Editing an antibody Fv against dynein light chain roadblock

The target was roadblock, a small eukaryotic light chain of the dynein motor complex. Its site spanned the N-terminal helix, neighboring strands and loops, and the start of a second helix. All structures and outcomes here were computed predictions, and none was measured at the bench.

Target sequence: MAEVEETLKRIQSQKGVQGIIVVNSEGIPIKSTVDNSTTVQYAGLMHSFIMKARSTVRDIDPQNDLTFLRIRSKKNEIMIAPDKDYFLIVIQNPTE

Starting Fv, numbered sequentially along each chain: VH: QVQLVQSGAEVKKPGASVKVSCKASGYTFSDHHMNWVRQAPGQGLEWMGWIYPGYGRTDYAQKVQGRVTMTADTSTSTAYMDLRSLRSDDTAVYYCARADIGDGLQVMDVWGQGTTVTVSS VL: DIVMTQTPLSLSVTPGQPASISCKSSQSLTFNNGYTFLYWYLQKPGQPPQLLIYEASKRFSGVPDRFSGSGSGTDFTLKISRVEAEDVGIYYCMQTLSKPYTFGQGTKVEIK

Predicted structure:
Amino acid sequence: MAEVEETLKRIQSQKGVQGIIVVNSEGIPIKSTVDNSTTVQYAGLMHSFIMKARSTVRDIDPQNDLTFLRIRSKKNEIMIAPDKDYFLIVIQNPTE
Amino acid sequence: QVQLVQSGAEVKKPGASVKVSCKASGYTFSDHHMNWVRQAPGQGLEWMGWIYPGYGRTDYAQKVQGRVTMTADTSTSTAYMDLRSLRSDDTAVYYCARADIGDGLQVMDVWGQGTTVTVSS
Amino acid sequence: DIVMTQTPLSLSVTPGQPASISCKSSQSLTFNNGYTFLYWYLQKPGQPPQLLIYEASKRFSGVPDRFSGSGSGTDFTLKISRVEAEDVGIYYCMQTLSKPYTFGQGTKVEIK
């Protein structure tokens, strides 16, 4: 909790952040800075994606664990990070 | 208890501007969308837009885009809706409405008492 | 804009009898992940709107169980199993799938 809140405050202050969505372990939104439909769309898609990425990392090396996933496209970059009981989804401008 | 208290009634002439305030209490103001919805006399409800106070991020209905500015002062937990270039069809009761997340979906669950704005020549 | 069409626009009900209100949207409000962006509000005389139902069928906290919502896609219904005097007012459906968020025209419910 405290670590999640500290991370959110740090990310909220970063330049280029378009939106932040926090989801529980089941992918259900609990906090969002964006509109309703974008919130639930990103939550469902990104939760499915990070769960697959997490299992992939573990299948390659059972002693490893995913710390974050970053997806860069023409229009934005999406960062997804697990944090204990929550997943953090950040929508931001593409870097460089 | 969550409470939204709005500023008092306004009478304006066409071409003027109006700024309605909405003071929030009982929750973390910066972490919830604040919506603005208006209702012309004898008419239905019309959504105008929202602000997310923690970022100052806004999203406006196209019909009022260019004439509306929504702002928030997190130090006083107060949201503002500034509507410019008023017309007679802007005569309405203006509501602020806080959004919360209920089971994954954002809902406008608490509304202010409304502010009557009358635009007449 | 998503157009929300309510029927009937007015309803007179004998106390204790059921009431039913239809809301139709110009496009589907249901995402492929199951979320439905449909809400029901009641505006009692002289009051701001109050939330009754969200996600088409979920009762908001404190709403009596005589209120129920159903439907998916484009067709939605609000039912009141036994209308009471305190249920008088104008009922609105509303969507948040896309901006602008839009409301139906309203259904005025009266006791006869």

In the starting model, the antibody's heavy-chain loops reached from target Q12 to T39, while its light-chain loops covered the target helix from N36 to Q41. Each mutant was made from the current lead, initially this design.

The first mutant combined heavy-chain D to T at position 31 with G to P at position 104, and its predicted affinity was lower. D31 had formed a salt bridge with target K31, whereas threonine only grazed the N-terminal helix. Proline lost glycine's faint contacts, and nearby heavy-chain I101 came off target P29 and I30, suggesting a distorted CDR-H3.

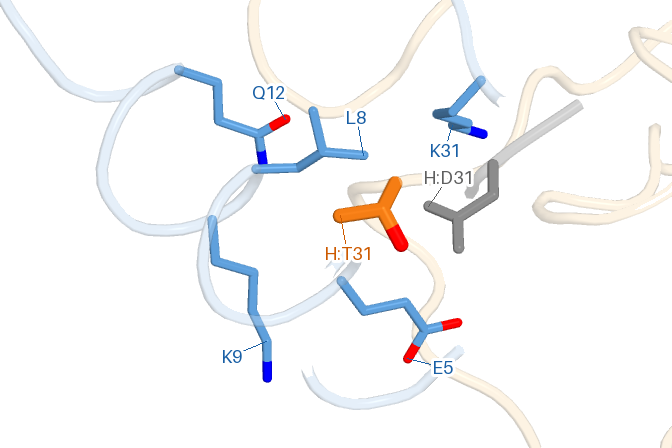
Heavy-chain D to T at position 31 near target E5, Q12 and K31, with the old side chain gray, the new one orange and target residues blue. These views use one predicted model apiece and draw its polar contacts as dashes; a bond that most other predictions lack is treated as absent in the text.

Heavy-chain H to L at position 33, R to V at position 57 and G to I at position 104 were together computed to be strongly unfavorable. The hydrogen bonds from H33 and R57 to the backbones of target V34 and Q18, respectively, disappeared. Isoleucine found target P29 and T39, but the pose shifted and heavy-chain W50 left target V34 and D35. The new contacts apparently could not replace the old.

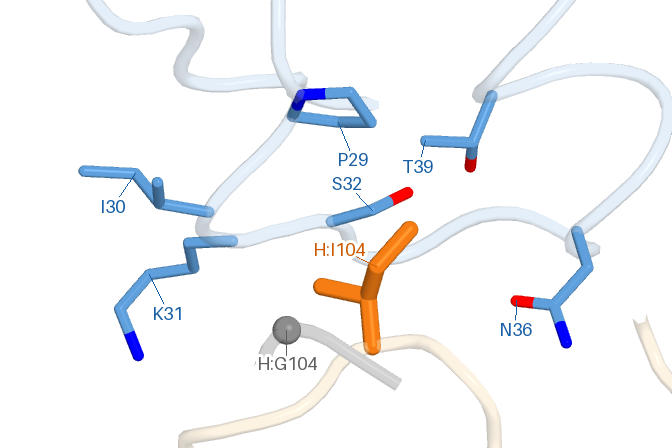
Heavy-chain G to I at position 104 near target P29, N36 and T39, with the old binder overlaid on the new pose.

With heavy-chain W to Y at position 50 and G to V at position 104, plus light-chain L to Q at position 97, predicted affinity was far lower. W50 had rested against target V34 and D35, and the L97 backbone had hydrogen-bonded to target S37. The mutant could not be placed reliably, so its contacts offered no explanation.

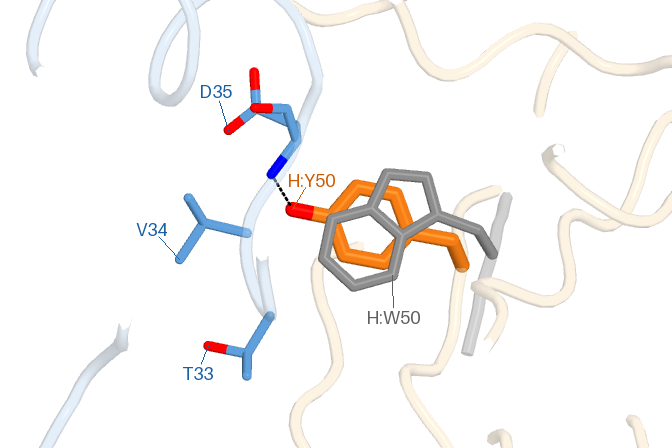
Heavy-chain W to Y at position 50, with target T33, V34 and D35.

Heavy-chain L to T at position 105 and Q to T at position 106 were expected to reduce affinity greatly. Position 105 stayed marginal. T106 still engaged target N36 but lacked glutamine's hydrogen bonds to target T39 and the V34 backbone, probably because it was too short to span them.

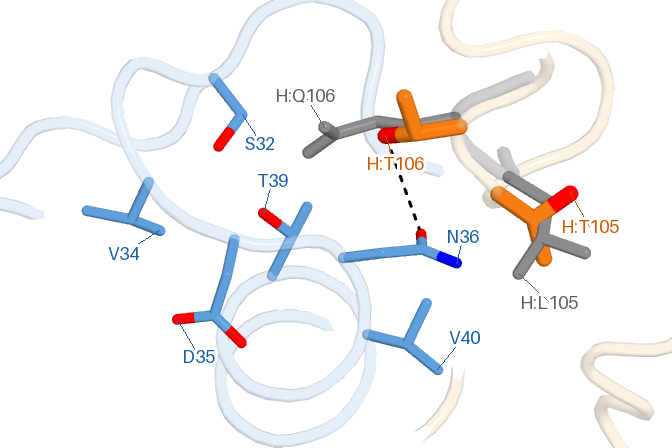
Heavy-chain L to T at position 105 and Q to T at position 106, with target V34, N36 and T39.

Heavy-chain D to E at position 31 left predicted affinity about the same. The longer acid gave up the salt bridge and merely brushed target K31, suggesting that this ion pair contributed little.

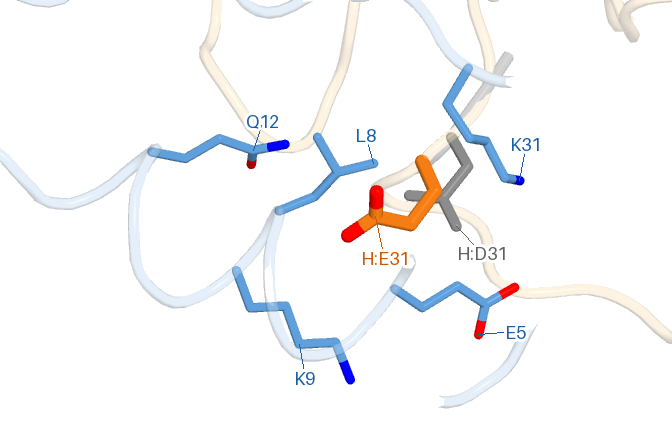
Heavy-chain D to E at position 31, with target K9, Q12 and K31.

Combining heavy-chain W to S at position 50 and Y to D at position 52 with light-chain Y to W at position 101 was computed to be highly unfavorable. No dependable pose emerged. The heavy-chain rings had covered target T33 through D35, a surface that small polar residues would struggle to bury.

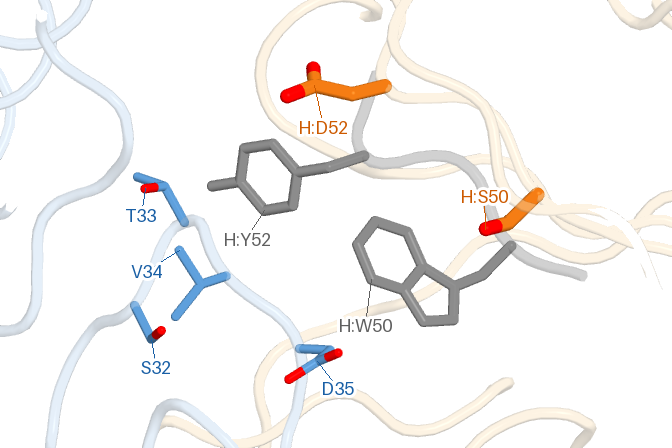
Heavy-chain W to S at position 50 and Y to D at position 52, with target S32 through D35.

Heavy-chain Y to D at position 52, made alone, gave far lower predicted affinity. This edit sufficed to leave the pose uncertain. The ring had lain against target T33, and aspartate presumably removed that packing while adding a charge that was costly to bury.

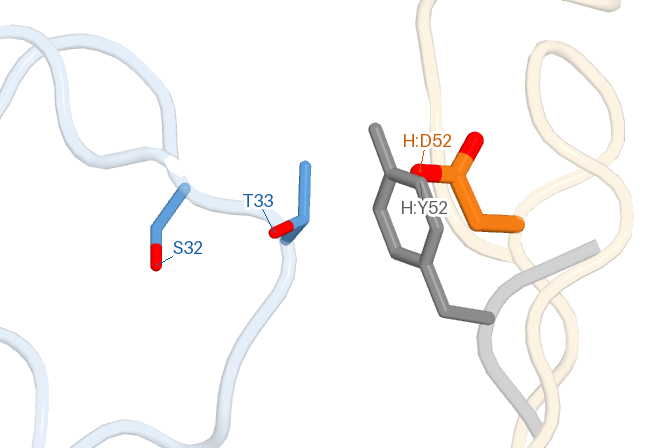
Heavy-chain Y to D at position 52, with target S32 and T33.

Heavy-chain Y to R at position 55 with light-chain N to G at position 33 was expected to reduce affinity sharply. Arginine kept tyrosine's packing against target Q12 and V17 and added hydrogen bonds to their backbones. Glycine, however, lost asparagine's bond to the target V40 backbone, and heavy-chain contacts with target P29, V34 and T39 thinned. The light-chain edit looked the likelier cause, though it was not isolated.

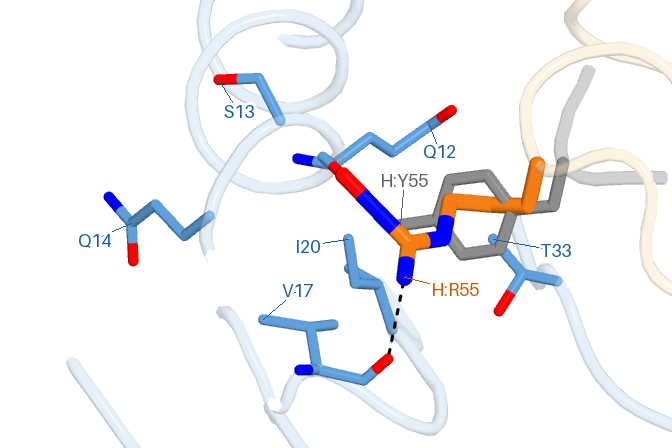
Heavy-chain Y to R at position 55, with target Q12 and V17.

After heavy-chain Y to F at position 55 and I to M at position 101, predicted affinity was higher, and this mutant became the current lead. Without its hydroxyl, the ring extended its packing from target Q12 and V17 to Q18, G19 and I20. Methionine held target P29 and I30 but not K31. Better seating of the ring was a plausible reason, although either edit could have contributed.

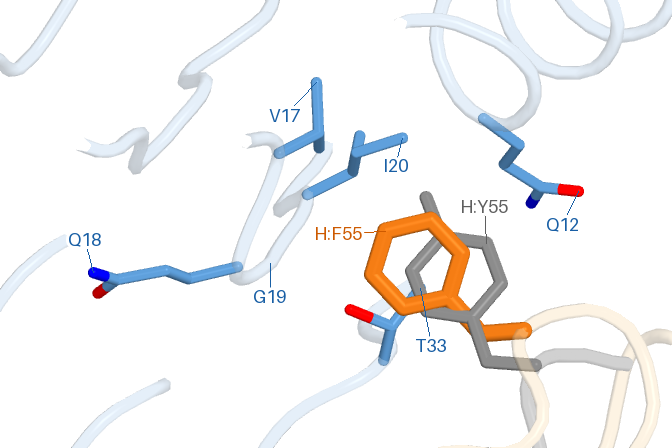
Heavy-chain Y to F at position 55, with target Q12 and V17 through I20.

Light-chain T to D at position 96 was computed to be favorable and was carried forward. Aspartate kept the hydrogen bond to target N36 and also packed against it, while heavy-chain Q106 switched a hydrogen bond from target T39 to N36. A carboxylate is a good acceptor for an asparagine amide, which may explain the gain.

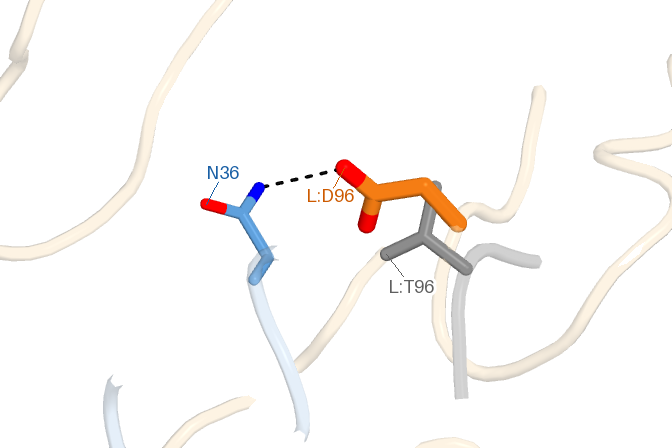
Light-chain T to D at position 96, with target N36.

Light-chain F to T at position 31, Y to A at position 35 and F to W at position 37 lowered predicted affinity steeply. The original rings had surrounded target V40, with F31 also reaching Q41. Threonine and alanine gave up nearly all their share of that packing, and tryptophan kept target N36 and V40 but lost S37. The hydrophobic valine was probably left poorly covered.

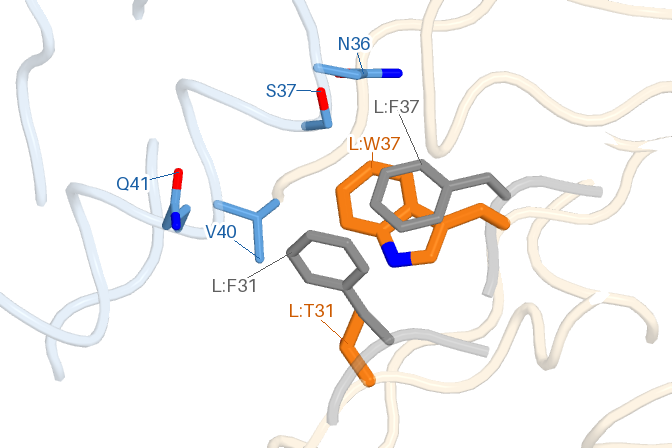
Light-chain F to T at position 31 and F to W at position 37, with target N36, S37, V40 and Q41.

Light-chain Y to E at position 101 was computed to be roughly neutral. Tyrosine had only skimmed target D35 and glutamate made no lasting contact, so there seemed little to lose. The current lead stood.

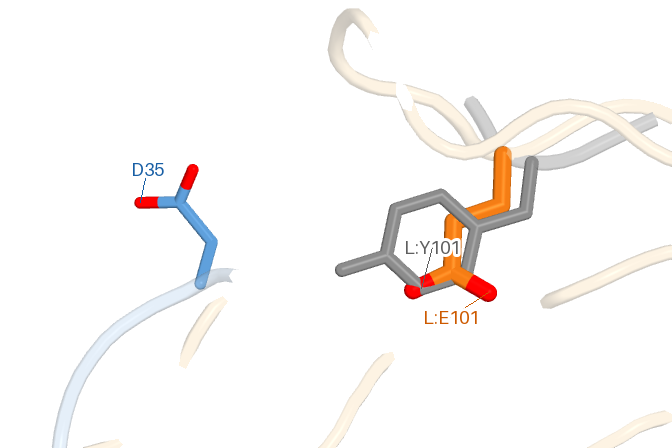
Light-chain Y to E at position 101, with target D35.

Heavy-chain D to G at position 31 made little difference to predicted affinity and was not kept. In the current lead, aspartate was only loosely touching target K31, and glycine hydrogen-bonded to that residue through its own backbone. The side chain appeared dispensable.

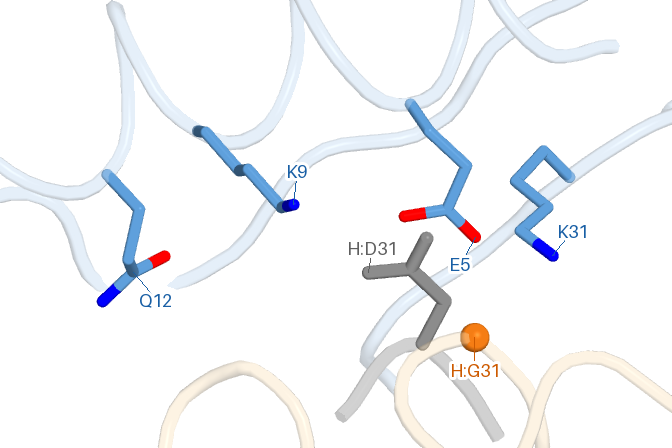
Heavy-chain D to G at position 31, with target K9, Q12 and K31.

With light-chain Y to M at position 35, expected affinity was essentially unchanged, and tyrosine stayed. Methionine lay against target V40 as the ring had, suggesting that hydrophobic bulk mattered more here than aromaticity.

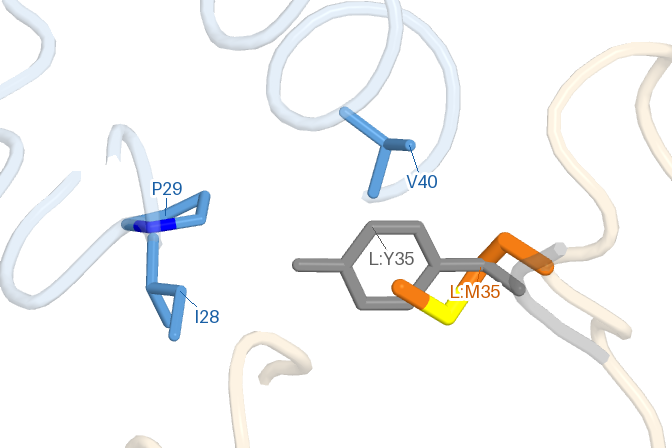
Light-chain Y to M at position 35, with target I28, P29 and V40.

Heavy-chain F to K at position 55, R to N at position 57 and G to L at position 102 were together expected to enhance affinity, and all entered the current lead. Lysine traded much of the ring's packing for hydrogen bonds to the backbones of target Q12 and V17, whose carbonyls would suit an ammonium group. Asparagine bonded to the target backbone at T33, where arginine had used Q18, and the heavy-chain G54 backbone gained a bond to target Q12. Leucine, like glycine before it, made no persistent contact. The individual contributions remained unresolved.

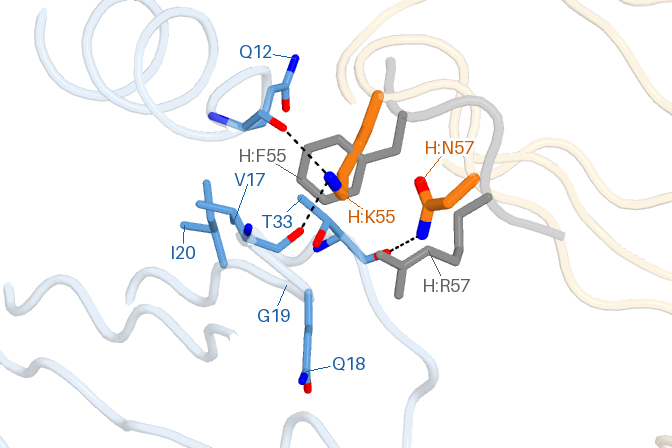
Heavy-chain F to K at position 55 and R to N at position 57, with target Q12, V17, Q18 and T33.

For heavy-chain K to S at position 55 and L to Q at position 105, with light-chain N to F at position 33, predicted affinity was lower. Serine lost lysine's hydrogen bonds, and those from heavy-chain G54 and N57 went too. Position 105 remained peripheral. Phenylalanine exchanged the bond to the target V40 backbone for packing against target G44 and L45, which evidently did not cover the losses.

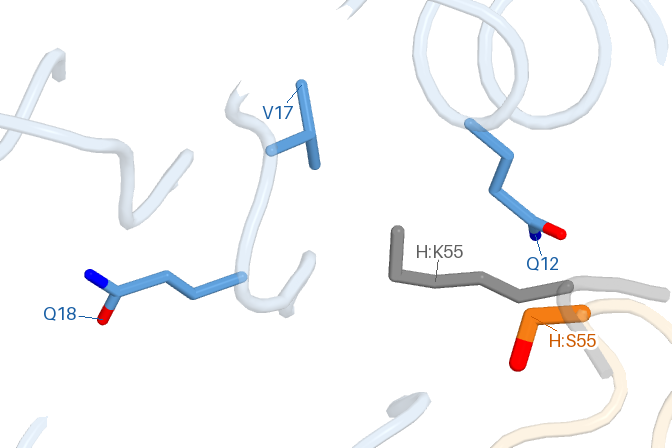
Heavy-chain K to S at position 55, with target Q12, V17 and Q18.

Heavy-chain K to S at position 55, N to S at position 57 and Q to L at position 106 were computed to be unfavorable. S55 bonded to target Q12 through its own backbone but missed V17, and S57 let go of target T33. Leucine preserved the packing and main-chain bond to target N36 but could not supply glutamine's side-chain hydrogen bonds. Lost polar contacts probably accounted for the decline.

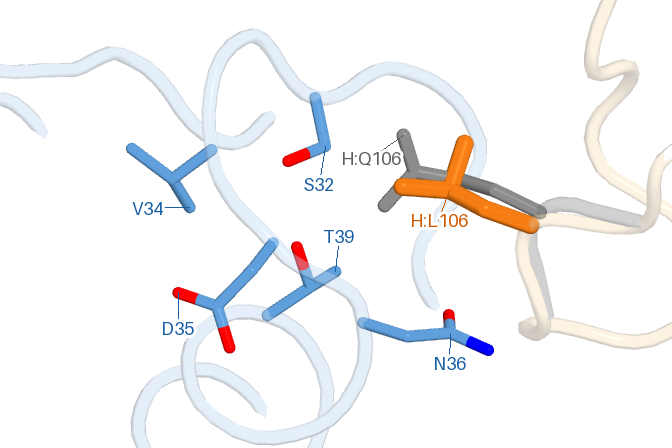
Heavy-chain Q to L at position 106, with target V34, N36 and T39.

The best design overall carried heavy-chain K55, N57, M101 and L102 with light-chain D96, and its predicted affinity was far higher than that of the starting Fv. Its interface was modelled with confidence.

Final Fv: VH: QVQLVQSGAEVKKPGASVKVSCKASGYTFSDHHMNWVRQAPGQGLEWMGWIYPGKGNTDYAQKVQGRVTMTADTSTSTAYMDLRSLRSDDTAVYYCARADMLDGLQVMDVWGQGTTVTVSS VL: DIVMTQTPLSLSVTPGQPASISCKSSQSLTFNNGYTFLYWYLQKPGQPPQLLIYEASKRFSGVPDRFSGSGSGTDFTLKISRVEAEDVGIYYCMQDLSKPYTFGQGTKVEIK

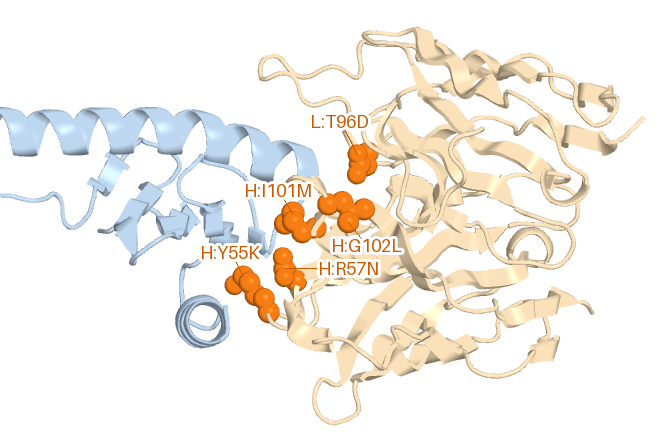
The whole final complex, with the target pale blue, the binder pale orange and side chains that differ from the start as orange spheres.

The predictions favored a polar network around target N36, built from a long amide at heavy-chain Q106, a hydroxyl at light-chain Y39 and a carboxylate at light-chain D96, the only gain traced to a single edit. Beside it they favored large rings, with heavy-chain H33, W50 and Y52 over target T33 through D35, and light-chain F31 and F37 around target V40, where either tyrosine or methionine served at light-chain position 35. Heavy-chain M101 gave hydrophobic cover to target P29 and I30. Accessible target backbone was best met by hydrogen-bond donors at heavy-chain K55 and N57 and light-chain N33, although that evidence came from combined edits.

Heavy-chain position 31 and light-chain position 101 tolerated the single edits tried. The predictions argued against aspartate at heavy-chain position 52 and, less directly, against shrinking the other central rings, replacing heavy-chain G104, or removing the side-chain donors that reached the target backbone.